Binder design against durum wheat heat shock protein 70

The target is heat shock protein 70 from Triticum turgidum subsp. durum.

Target sequence: MVQEAEEFAEDRKVRDKVDARNKLEACIYSAQPTANGELGDKMDDGDREKVREAAREAIDWLEANPEADKDDYVEKLKQLEDVCSPAFATAYGNSGGGHDDDAEEDNDQDEL

Starting minibinder sequence: SPEEEIIEILEEIKEILEEFIKEILRLQKELAKNGGPSSVADEILIILWMLLMELIDLEDEVDEILDEIENQ

This is the structural model for those sequences.
Amino acid sequence: MVQEAEEFAEDRKVRDKVDARNKLEACIYSAQPTANGELGDKMDDGDREKVREAAREAIDWLEANPEADKDDYVEKLKQLEDVCSPAFATAYGNSGGGHDDDAEEDNDQDEL
Amino acid sequence: SPEEEIIEILEEIKEILEEFIKEILRLQKELAKNGGPSSVADEILIILWMLLMELIDLEDEVDEILDEIENQ
Repeated sequence: MVQEAEEFAEDRKVRDKVDARNKLEACIYSAQPTANGELGDKMDDGDREKVREAAREAIDWLEANPEADKDDYVEKLKQLEDVCSPAFATAYGNSGGGHDDDAEEDNDQDEL
Repeated sequence: SPEEEIIEILEEIKEILEEFIKEILRLQKELAKNGGPSSVADEILIILWMLLMELIDLEDEVDEILDEIENQ
């Protein structure tokens, strides 16, 4: 019984490592088309290059680190997210998602 | 045992999240290849990216709970 729980934990750790690597790879392959396509053309030049560079660095890191652990893959994915998610959100807002934030102006329609 | 049942439920949740993640990634690839240059395709790609990040974060939380149970 305790031995069975330990075997599940060991098998899960191996699977979790493989899954973390696969998620990182998948996110890289998602970020590259987004930065290289029409959305990338709407991005600030600095943000676009940061996204492209982050994706390339992650690919190079994957190739250089075949013995990486789950935590290493999770950290790399977090680094990729930290670059990409703000850049994509900014690009989306610049392309037409603006909010009118002067909502404090009281539009009391004085019908007089 | 209740603890074993909880672990099995959490593993089932992980499998569901992983399948959802795989489908999101497939849709992103399809849209990037076939969507062409359009602002609608760009908006959908951003939505899919944000959804993907939430799903990955949820799976990481499930993993943390599993680790806590197994390392008590």

All structures and binding outcomes described here are computed predictions, not measurements.

Trial 1. Swap in Glu43Ile and the binder is predicted to bind much like the starting design, which remains the parent sequence. Glu43, on the binder's second helix, rests against target Tyr92, whereas isoleucine finds no lasting partner. Binder Ile21 gains contact with target Lys23 as binder Ala32 leaves target Pro33. The glutamate's contact appears dispensable.

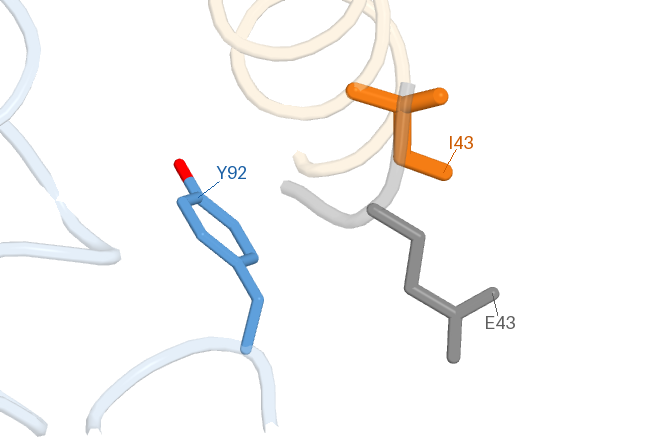
Glu43Ile near target Tyr92, with the old side chain in gray, the new one in orange and the target residue in blue. The close-ups each come from a single predicted structure, whose polar contacts are dashed; the text follows the consensus of the predictions, so the two can differ.

Trial 2. Once Ser38Asp/Glu43Thr/Trp49Phe/Leu66Ile is made, the predicted interaction is undermined, and the parent sequence stays. The variant cannot be placed reliably, so its contacts are unknown. In the parent, binder Trp49 lies against target Ser30, Ala31, Cys84 and Phe88 and hydrogen-bonds to target Ser85. Phenylalanine is smaller and lacks the ring NH, making it a plausible cause, although the other substitutions may contribute.

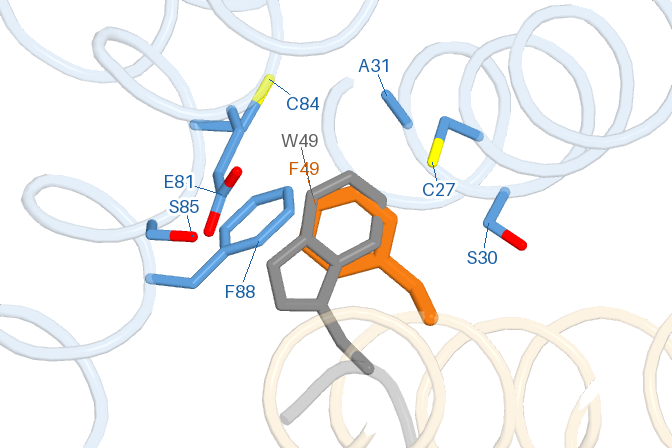
Trp49Phe with target Ser30, Ala31, Cys84, Ser85 and Phe88.

Trial 3. Once Glu18Asn is introduced, the design becomes a tighter binder in the model and is the new parent sequence. Glu18, on the binder's first helix, sits close to the similarly negative target Asp19. Neutral asparagine touches that aspartate and hydrogen-bonds to it, probably turning a repulsion into an attraction. The binder also shifts: its Ile21 meets target Lys23, its Leu25 meets target Glu25, and its Gln28 bonds to the backbone of target Ala26. Binder Ala32 and Asp42 let go of target Pro33 and Leu39, respectively.

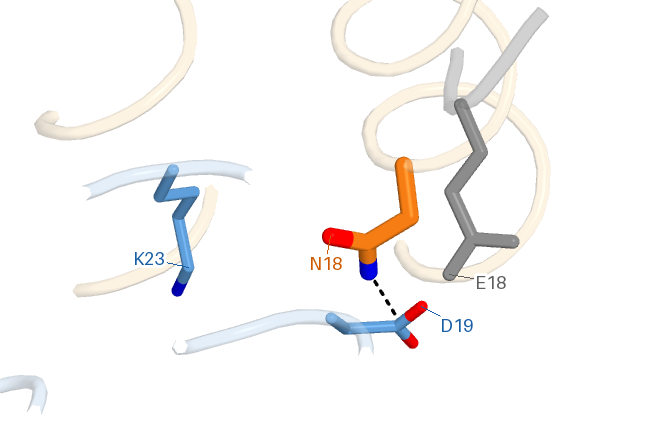
Glu18Asn with target Asp19 and Lys23.

Trial 4. Judged against the parent sequence, the Asp63Asn variant's predicted hold is neither firmer nor looser, and it is not kept. Binder Asp63 lies near target Asp16 in the starting design, but in the current arrangement neither it nor asparagine has a persistent partner. There seems to be little repulsion left here to relieve.

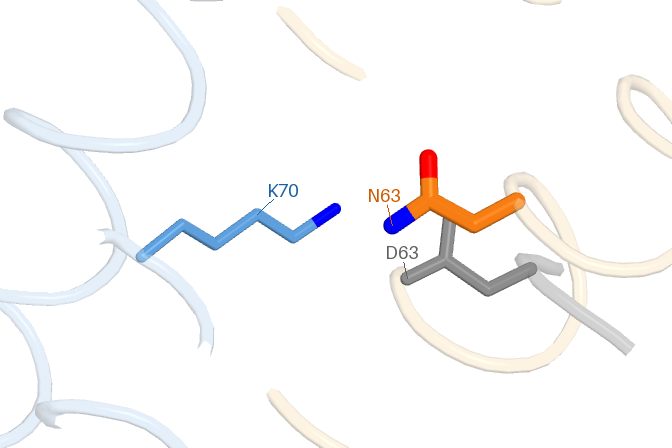
Asp63Asn with target Lys70.

Trial 5. The Gln28Met variant, modelled with the target, is seemingly a weaker binder and is dropped. Gln28, on the binder's first helix, hydrogen-bonds to target Ser30 and the Ala26 backbone while leaning on target Tyr29. Methionine only grazes Ser30, and the binder moves, drawing its Leu25 away from target Glu25 and Tyr29. The amide's hydrogen bonds probably help position this helix in a way a nonpolar side chain cannot.

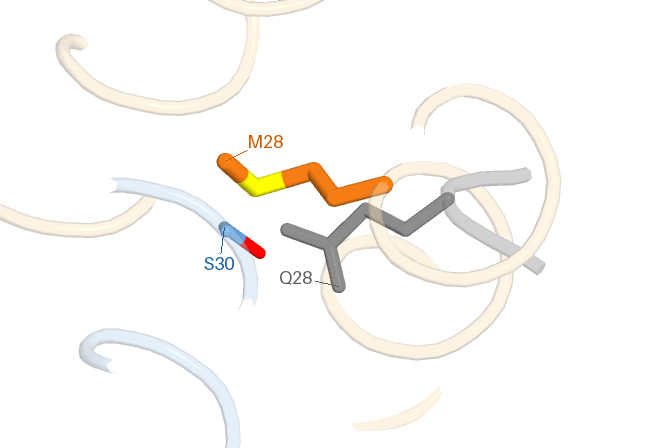
Gln28Met with target Ser30, the old binder superimposed on the new pose.

Trial 6. Swap in Leu25Gln/Glu43Asp/Leu48Ile/Ile56Val and predicted binding ends up weaker, so the parent sequence stands. Binder Gln25 retains target Ala26 and Tyr29 but loses target Glu25, and in the shifted complex binder Gln28 loses its bond to the target backbone. Binder Asp43 gains a salt bridge to target Lys42 and a hydrogen bond to target Ser95, while binder Val56 adds target Leu77. These gains apparently fail to compensate, though no single substitution can be blamed.

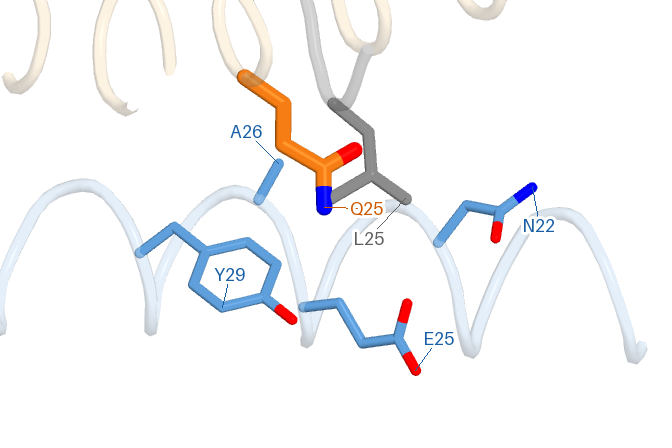
Leu25Gln with target Asn22, Glu25, Ala26 and Tyr29.

Trial 7. Once Leu25Tyr is made, the computed interaction is weakened, and leucine stays. Leu25, on the binder's first helix, nestles among target Glu25, Ala26 and Tyr29. Tyrosine keeps the outer residues but misses Ala26, suggesting that its long, flat ring cannot settle over the small alanine as a branched aliphatic side chain does.

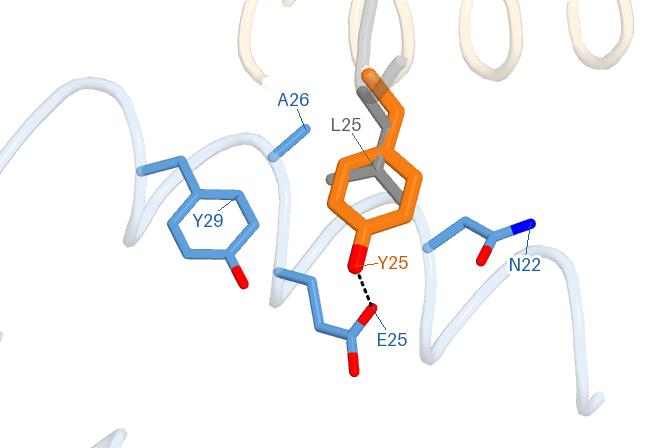
Leu25Tyr with target Asn22, Glu25, Ala26 and Tyr29.

Trial 8. Once Leu25Ala is introduced, the design is expected to bind more weakly and is set aside. Alanine reaches only target Ala26. The binder shifts, and its Gln28 loses target Tyr29 and the bond to the target backbone, though it gains packing against target Ser30. Together with the tyrosine result, this suggests that the patch needs a particular size and shape, with alanine too short to span it.

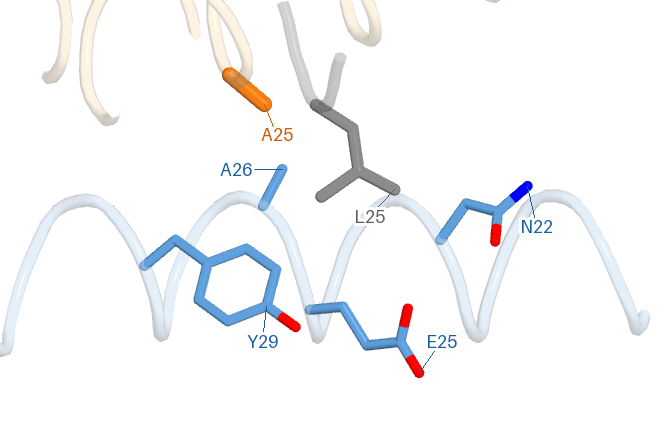
Leu25Ala with target Asn22, Glu25, Ala26 and Tyr29.

Trial 9. Compared with the parent sequence, the Asp42Glu variant's modelled grip is about the same, so aspartate remains. Early in the binder's second helix, either acid touches target Gly37 and Glu38 and bonds to the latter's backbone. Glutamate adds a bond to the target Leu39 backbone, and binder Lys29 forms a salt bridge with target Glu25. The negative charge still sits beside target Glu38, and the added contacts bring no evident benefit.

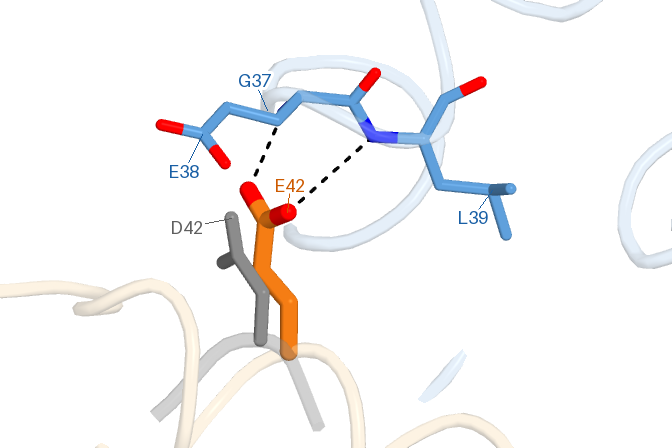
Asp42Glu with target Gly37, Glu38 and Leu39.

Trial 10. The Glu43Lys/Leu45Thr/Asp57Ser/Glu64Phe variant, modelled in the complex, seems no different as a binder and is not carried forward. Binder Thr45 preserves leucine's contact with target Pro33, binder Lys43 just brushes target Glu38, and binder position 64 stays unengaged. Binder position 57 loses target Gln109, and binder Asn18 loses its hydrogen bond to target Asp19. That loss hints that removing the charge at binder position 18 matters more than the bond itself.

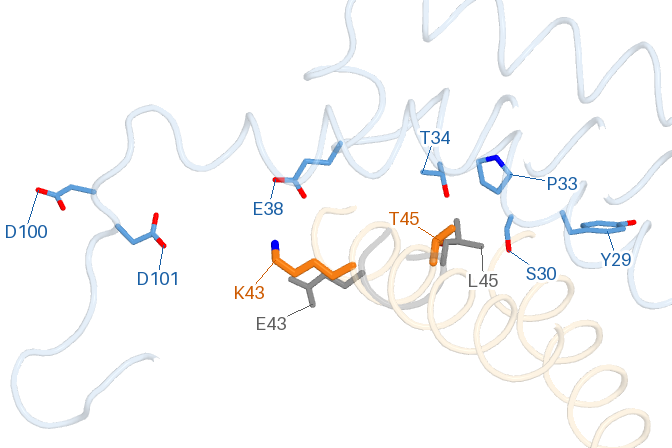
Leu45Thr and Glu43Lys with target Tyr29, Ser30, Pro33, Thr34 and Glu38.

Trial 11. Swap in Glu61Leu and the design is predicted to bind like the parent sequence, which is retained. Neither side chain, late in the binder's second helix, engages the target consistently, so the added hydrophobic surface presumably has nothing to bury itself against.

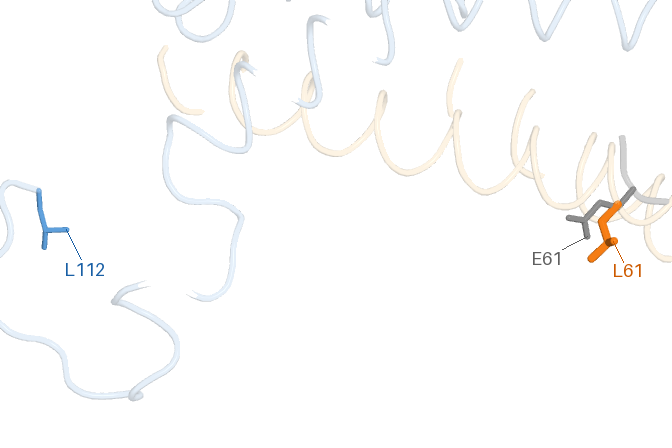
Glu61Leu with target Leu112.

Trial 12. Once Glu64Met is made, the predicted interaction is preserved, and the parent sequence is unchanged. This position lies about a turn further along the same binder helix. Flexible, nonpolar methionine finds no stable contact there, just as glutamate finds none.

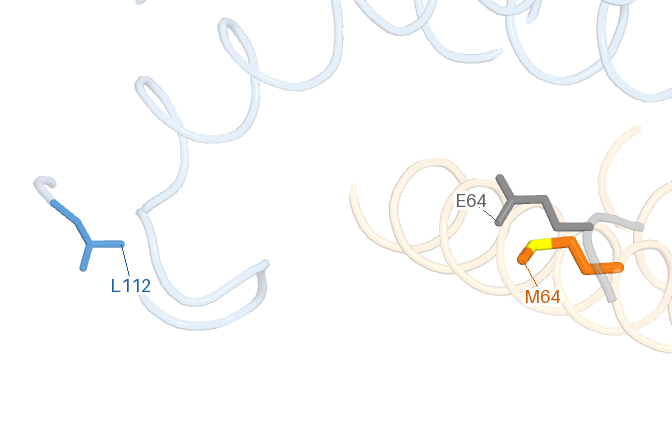
Glu64Met with target Leu112.

Trial 13. Once Glu11Ala/Leu25Met/Leu45Arg/Ile56His is introduced, the design becomes a far weaker binder in the prediction and is discarded. No dependable bound arrangement emerges. In the parent, binder Leu25 covers the patch around target Ala26, binder Leu45 meets target Pro33, and binder Ile56 lies along target Lys23. Altering these nonpolar contacts together, partly with charged or polar groups, may disrupt packing along the interface, but the individual effects cannot be separated.

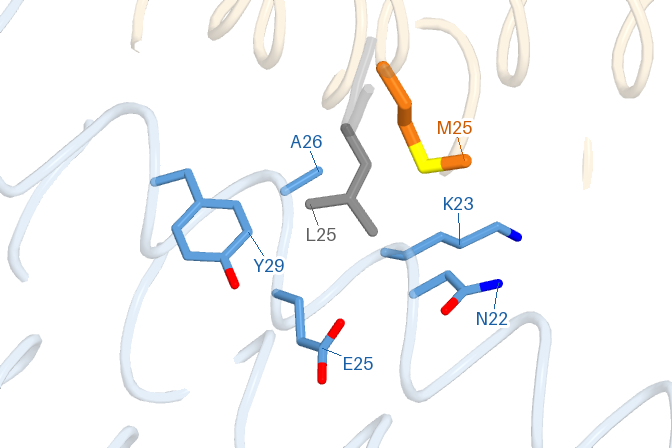
Leu25Met with target Asn22, Lys23, Glu25, Ala26 and Tyr29.

Trial 14. Judged against the parent sequence, the Glu64Asp variant's computed hold is neither firmer nor looser, and glutamate stays. The shorter acid also makes no sustained contact. With methionine equally neutral, binder position 64 appears to lie outside the working interface.

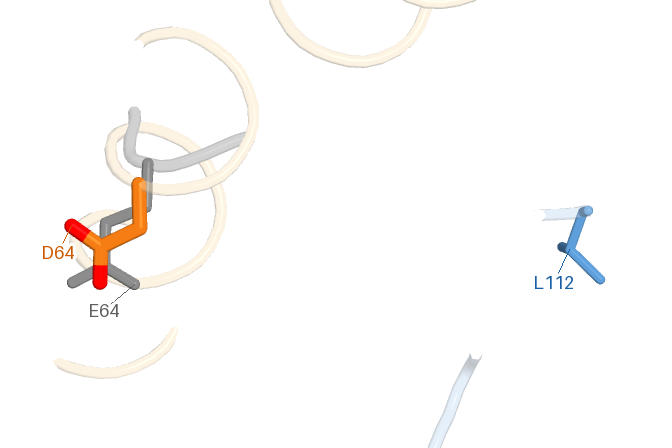
Glu64Asp with target Leu112.

Trial 15. The Leu25Met/Gln28His/Leu48Asp/Leu52Met variant, modelled on the target, appears to bind more weakly and is not adopted. Binder Met25 keeps only target Ala26, and binder His28 touches target Ser30 without glutamine's hydrogen bonds. Binder Met52 gives up target Ala26 and Cys27, while binder Asp48 has no regular partner. The shifted binder gains a salt bridge from its Asp42 to target Lys42 but brings its Asp57 near the like-charged target Glu81. Thinner contact around target Ala26 is a likely shared cause.

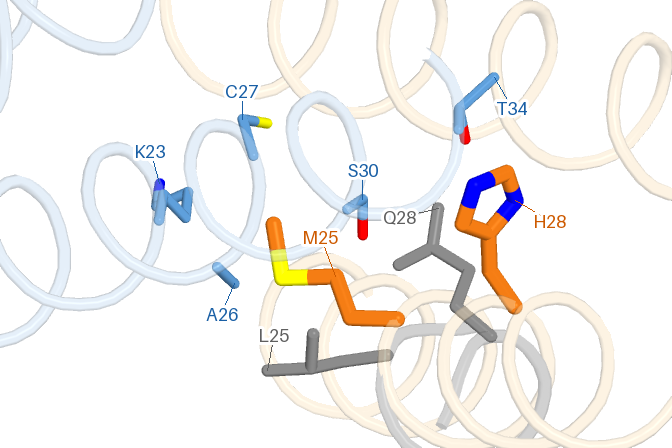
Leu25Met and Gln28His with target Lys23, Ala26, Cys27 and Ser30, the old binder superimposed on the new pose.

Trial 16. Swap in Leu52Phe and predicted binding ends up far weaker, so the parent sequence is kept. Leu52, on the binder's second helix, fits against target Ala26 and Cys27, whereas phenylalanine retains only Cys27. The binder moves, separating its Asn18 from target Asp19 and its Leu25 from target Glu25, despite new contacts with target Leu39, Lys42 and Tyr92. The ring is probably too bulky for this closely fitted spot and displaces the first helix as well.

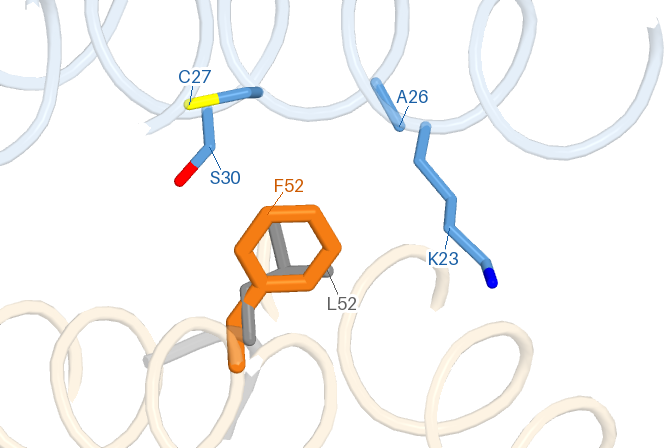
Leu52Phe with target Lys23, Ala26, Cys27 and Ser30.

Trial 17. Once Asn18Ala/Leu25Phe/Leu45Ile/Met53Leu is made, the modelled interaction is severely undermined, and the variant is dropped. Its placement is too uncertain to assign contacts. Alanine cannot reproduce binder Asn18's hydrogen bond to target Asp19, and phenylalanine may share tyrosine's difficulty at binder position 25. The other substitutions reshape side chains facing target Pro33 and Glu81, so the cause remains unresolved.

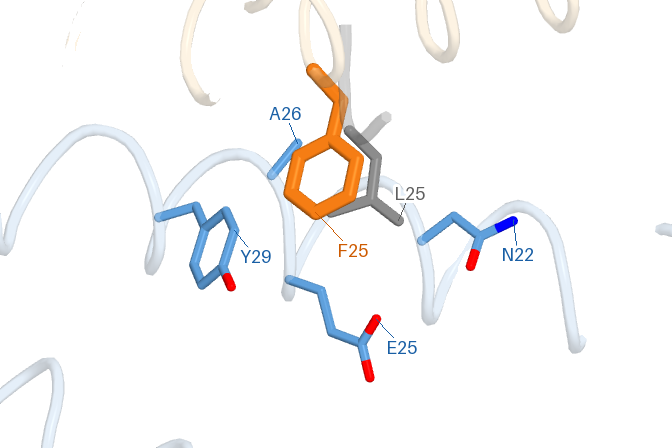
Leu25Phe with target Asn22, Glu25, Ala26 and Tyr29.

Trial 18. Once Met50Phe is introduced, the design is predicted to bind more tightly, and the substitution joins Glu18Asn in the parent sequence. Binder Met50, next to Trp49, has no consistent partner, but phenylalanine reaches target Phe88 and Ala89. Its rigid ring plausibly extends the hydrophobic patch around the tryptophan. Elsewhere, binder Lys29 forms a salt bridge with target Glu25, the binder Leu45 backbone bonds to target Ser30, and binder Asp42 meets target Leu39 while escaping the charge of target Glu38.

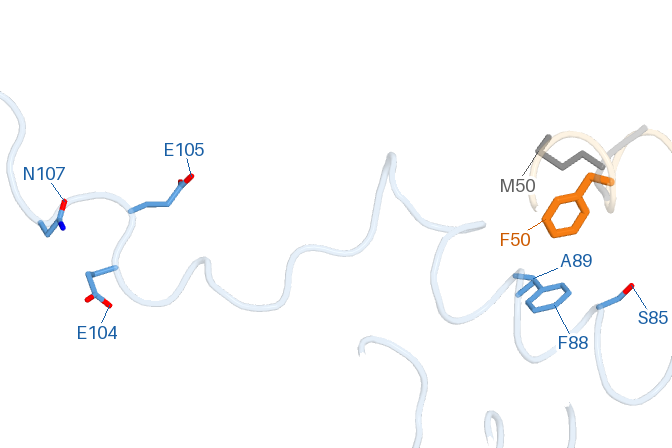
Met50Phe with target Ser85, Phe88 and Ala89.

Trial 19. Against the parent sequence, the Glu15Lys/Lys29Arg/Leu45Ala/Asp67Tyr variant's predicted hold is firmer, and all of its substitutions are kept. Binder Arg29 maintains lysine's salt bridge to target Glu25 and its contact with target Tyr29. Binder Ala45 still touches target Ser30 but loses the hydrogen bond to it and the contact with target Pro33. Binder Lys15 forfeits a salt bridge to target Arg15, binder Tyr67 stays unengaged, and binder Asp42 trades target Leu39 for Gly37. These contacts do not explain the gain, and no substitution can take sole credit.

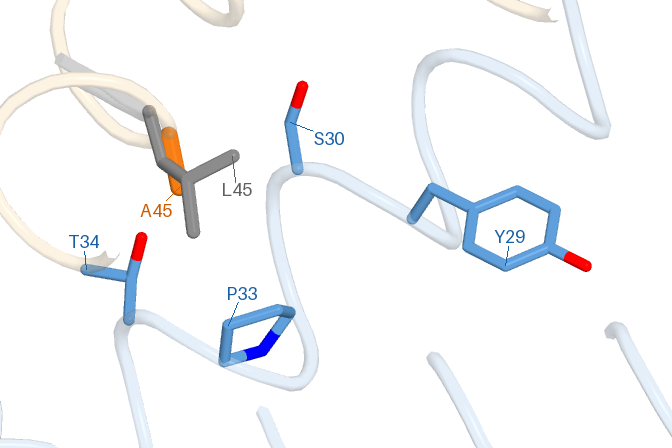
Leu45Ala with target Tyr29, Ser30, Pro33 and Thr34.

The best design overall carries Glu15Lys/Glu18Asn/Lys29Arg/Leu45Ala/Met50Phe/Asp67Tyr. It is predicted to bind far better than the starting design, and its interface is modelled with confidence.

Final sequence: SPEEEIIEILEEIKKILNEFIKEILRLQRELAKNGGPSSVADEIAIILWFLLMELIDLEDEVDEILYEIENQ

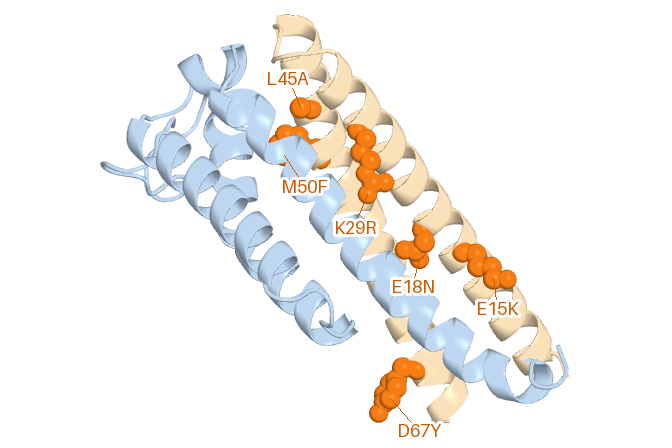
The whole final complex, with the target in pale blue, the binder in pale orange and side chains that differ from the start as orange spheres.

The predictions favor a binder that fits closely around target Ala26 and Cys27, with leucine at binder positions 25 and 52. Beside them, binder Gln28 supplies an amide for target Ser30 and the Ala26 backbone. They also favor large nonpolar side chains toward target Phe88. Binder Phe50 helps as a single substitution, while the case for binder Ile46 and Trp49 rests mainly on their contacts, with the tryptophan bridging the target's helices and bonding to its Ser85.

Around this core, the favored design places neutral asparagine at binder position 18, opposite target Asp19. It also pairs binder Arg29 with target Glu25, sets binder Ile56 and Glu59 against target Lys23, and rests binder Met53 on target Glu81, though none of these pairings is tested alone. Either acid at binder position 42 can bond to the target Glu38 backbone.

The predictions argue against glutamate at binder position 18, alanine or tyrosine at 25, methionine in place of the amide at 28, and especially a bulky ring at 52. The single substitutions tried at binder positions 43, 61, 63 and 64 form no lasting contacts of their own and leave predicted binding about the same.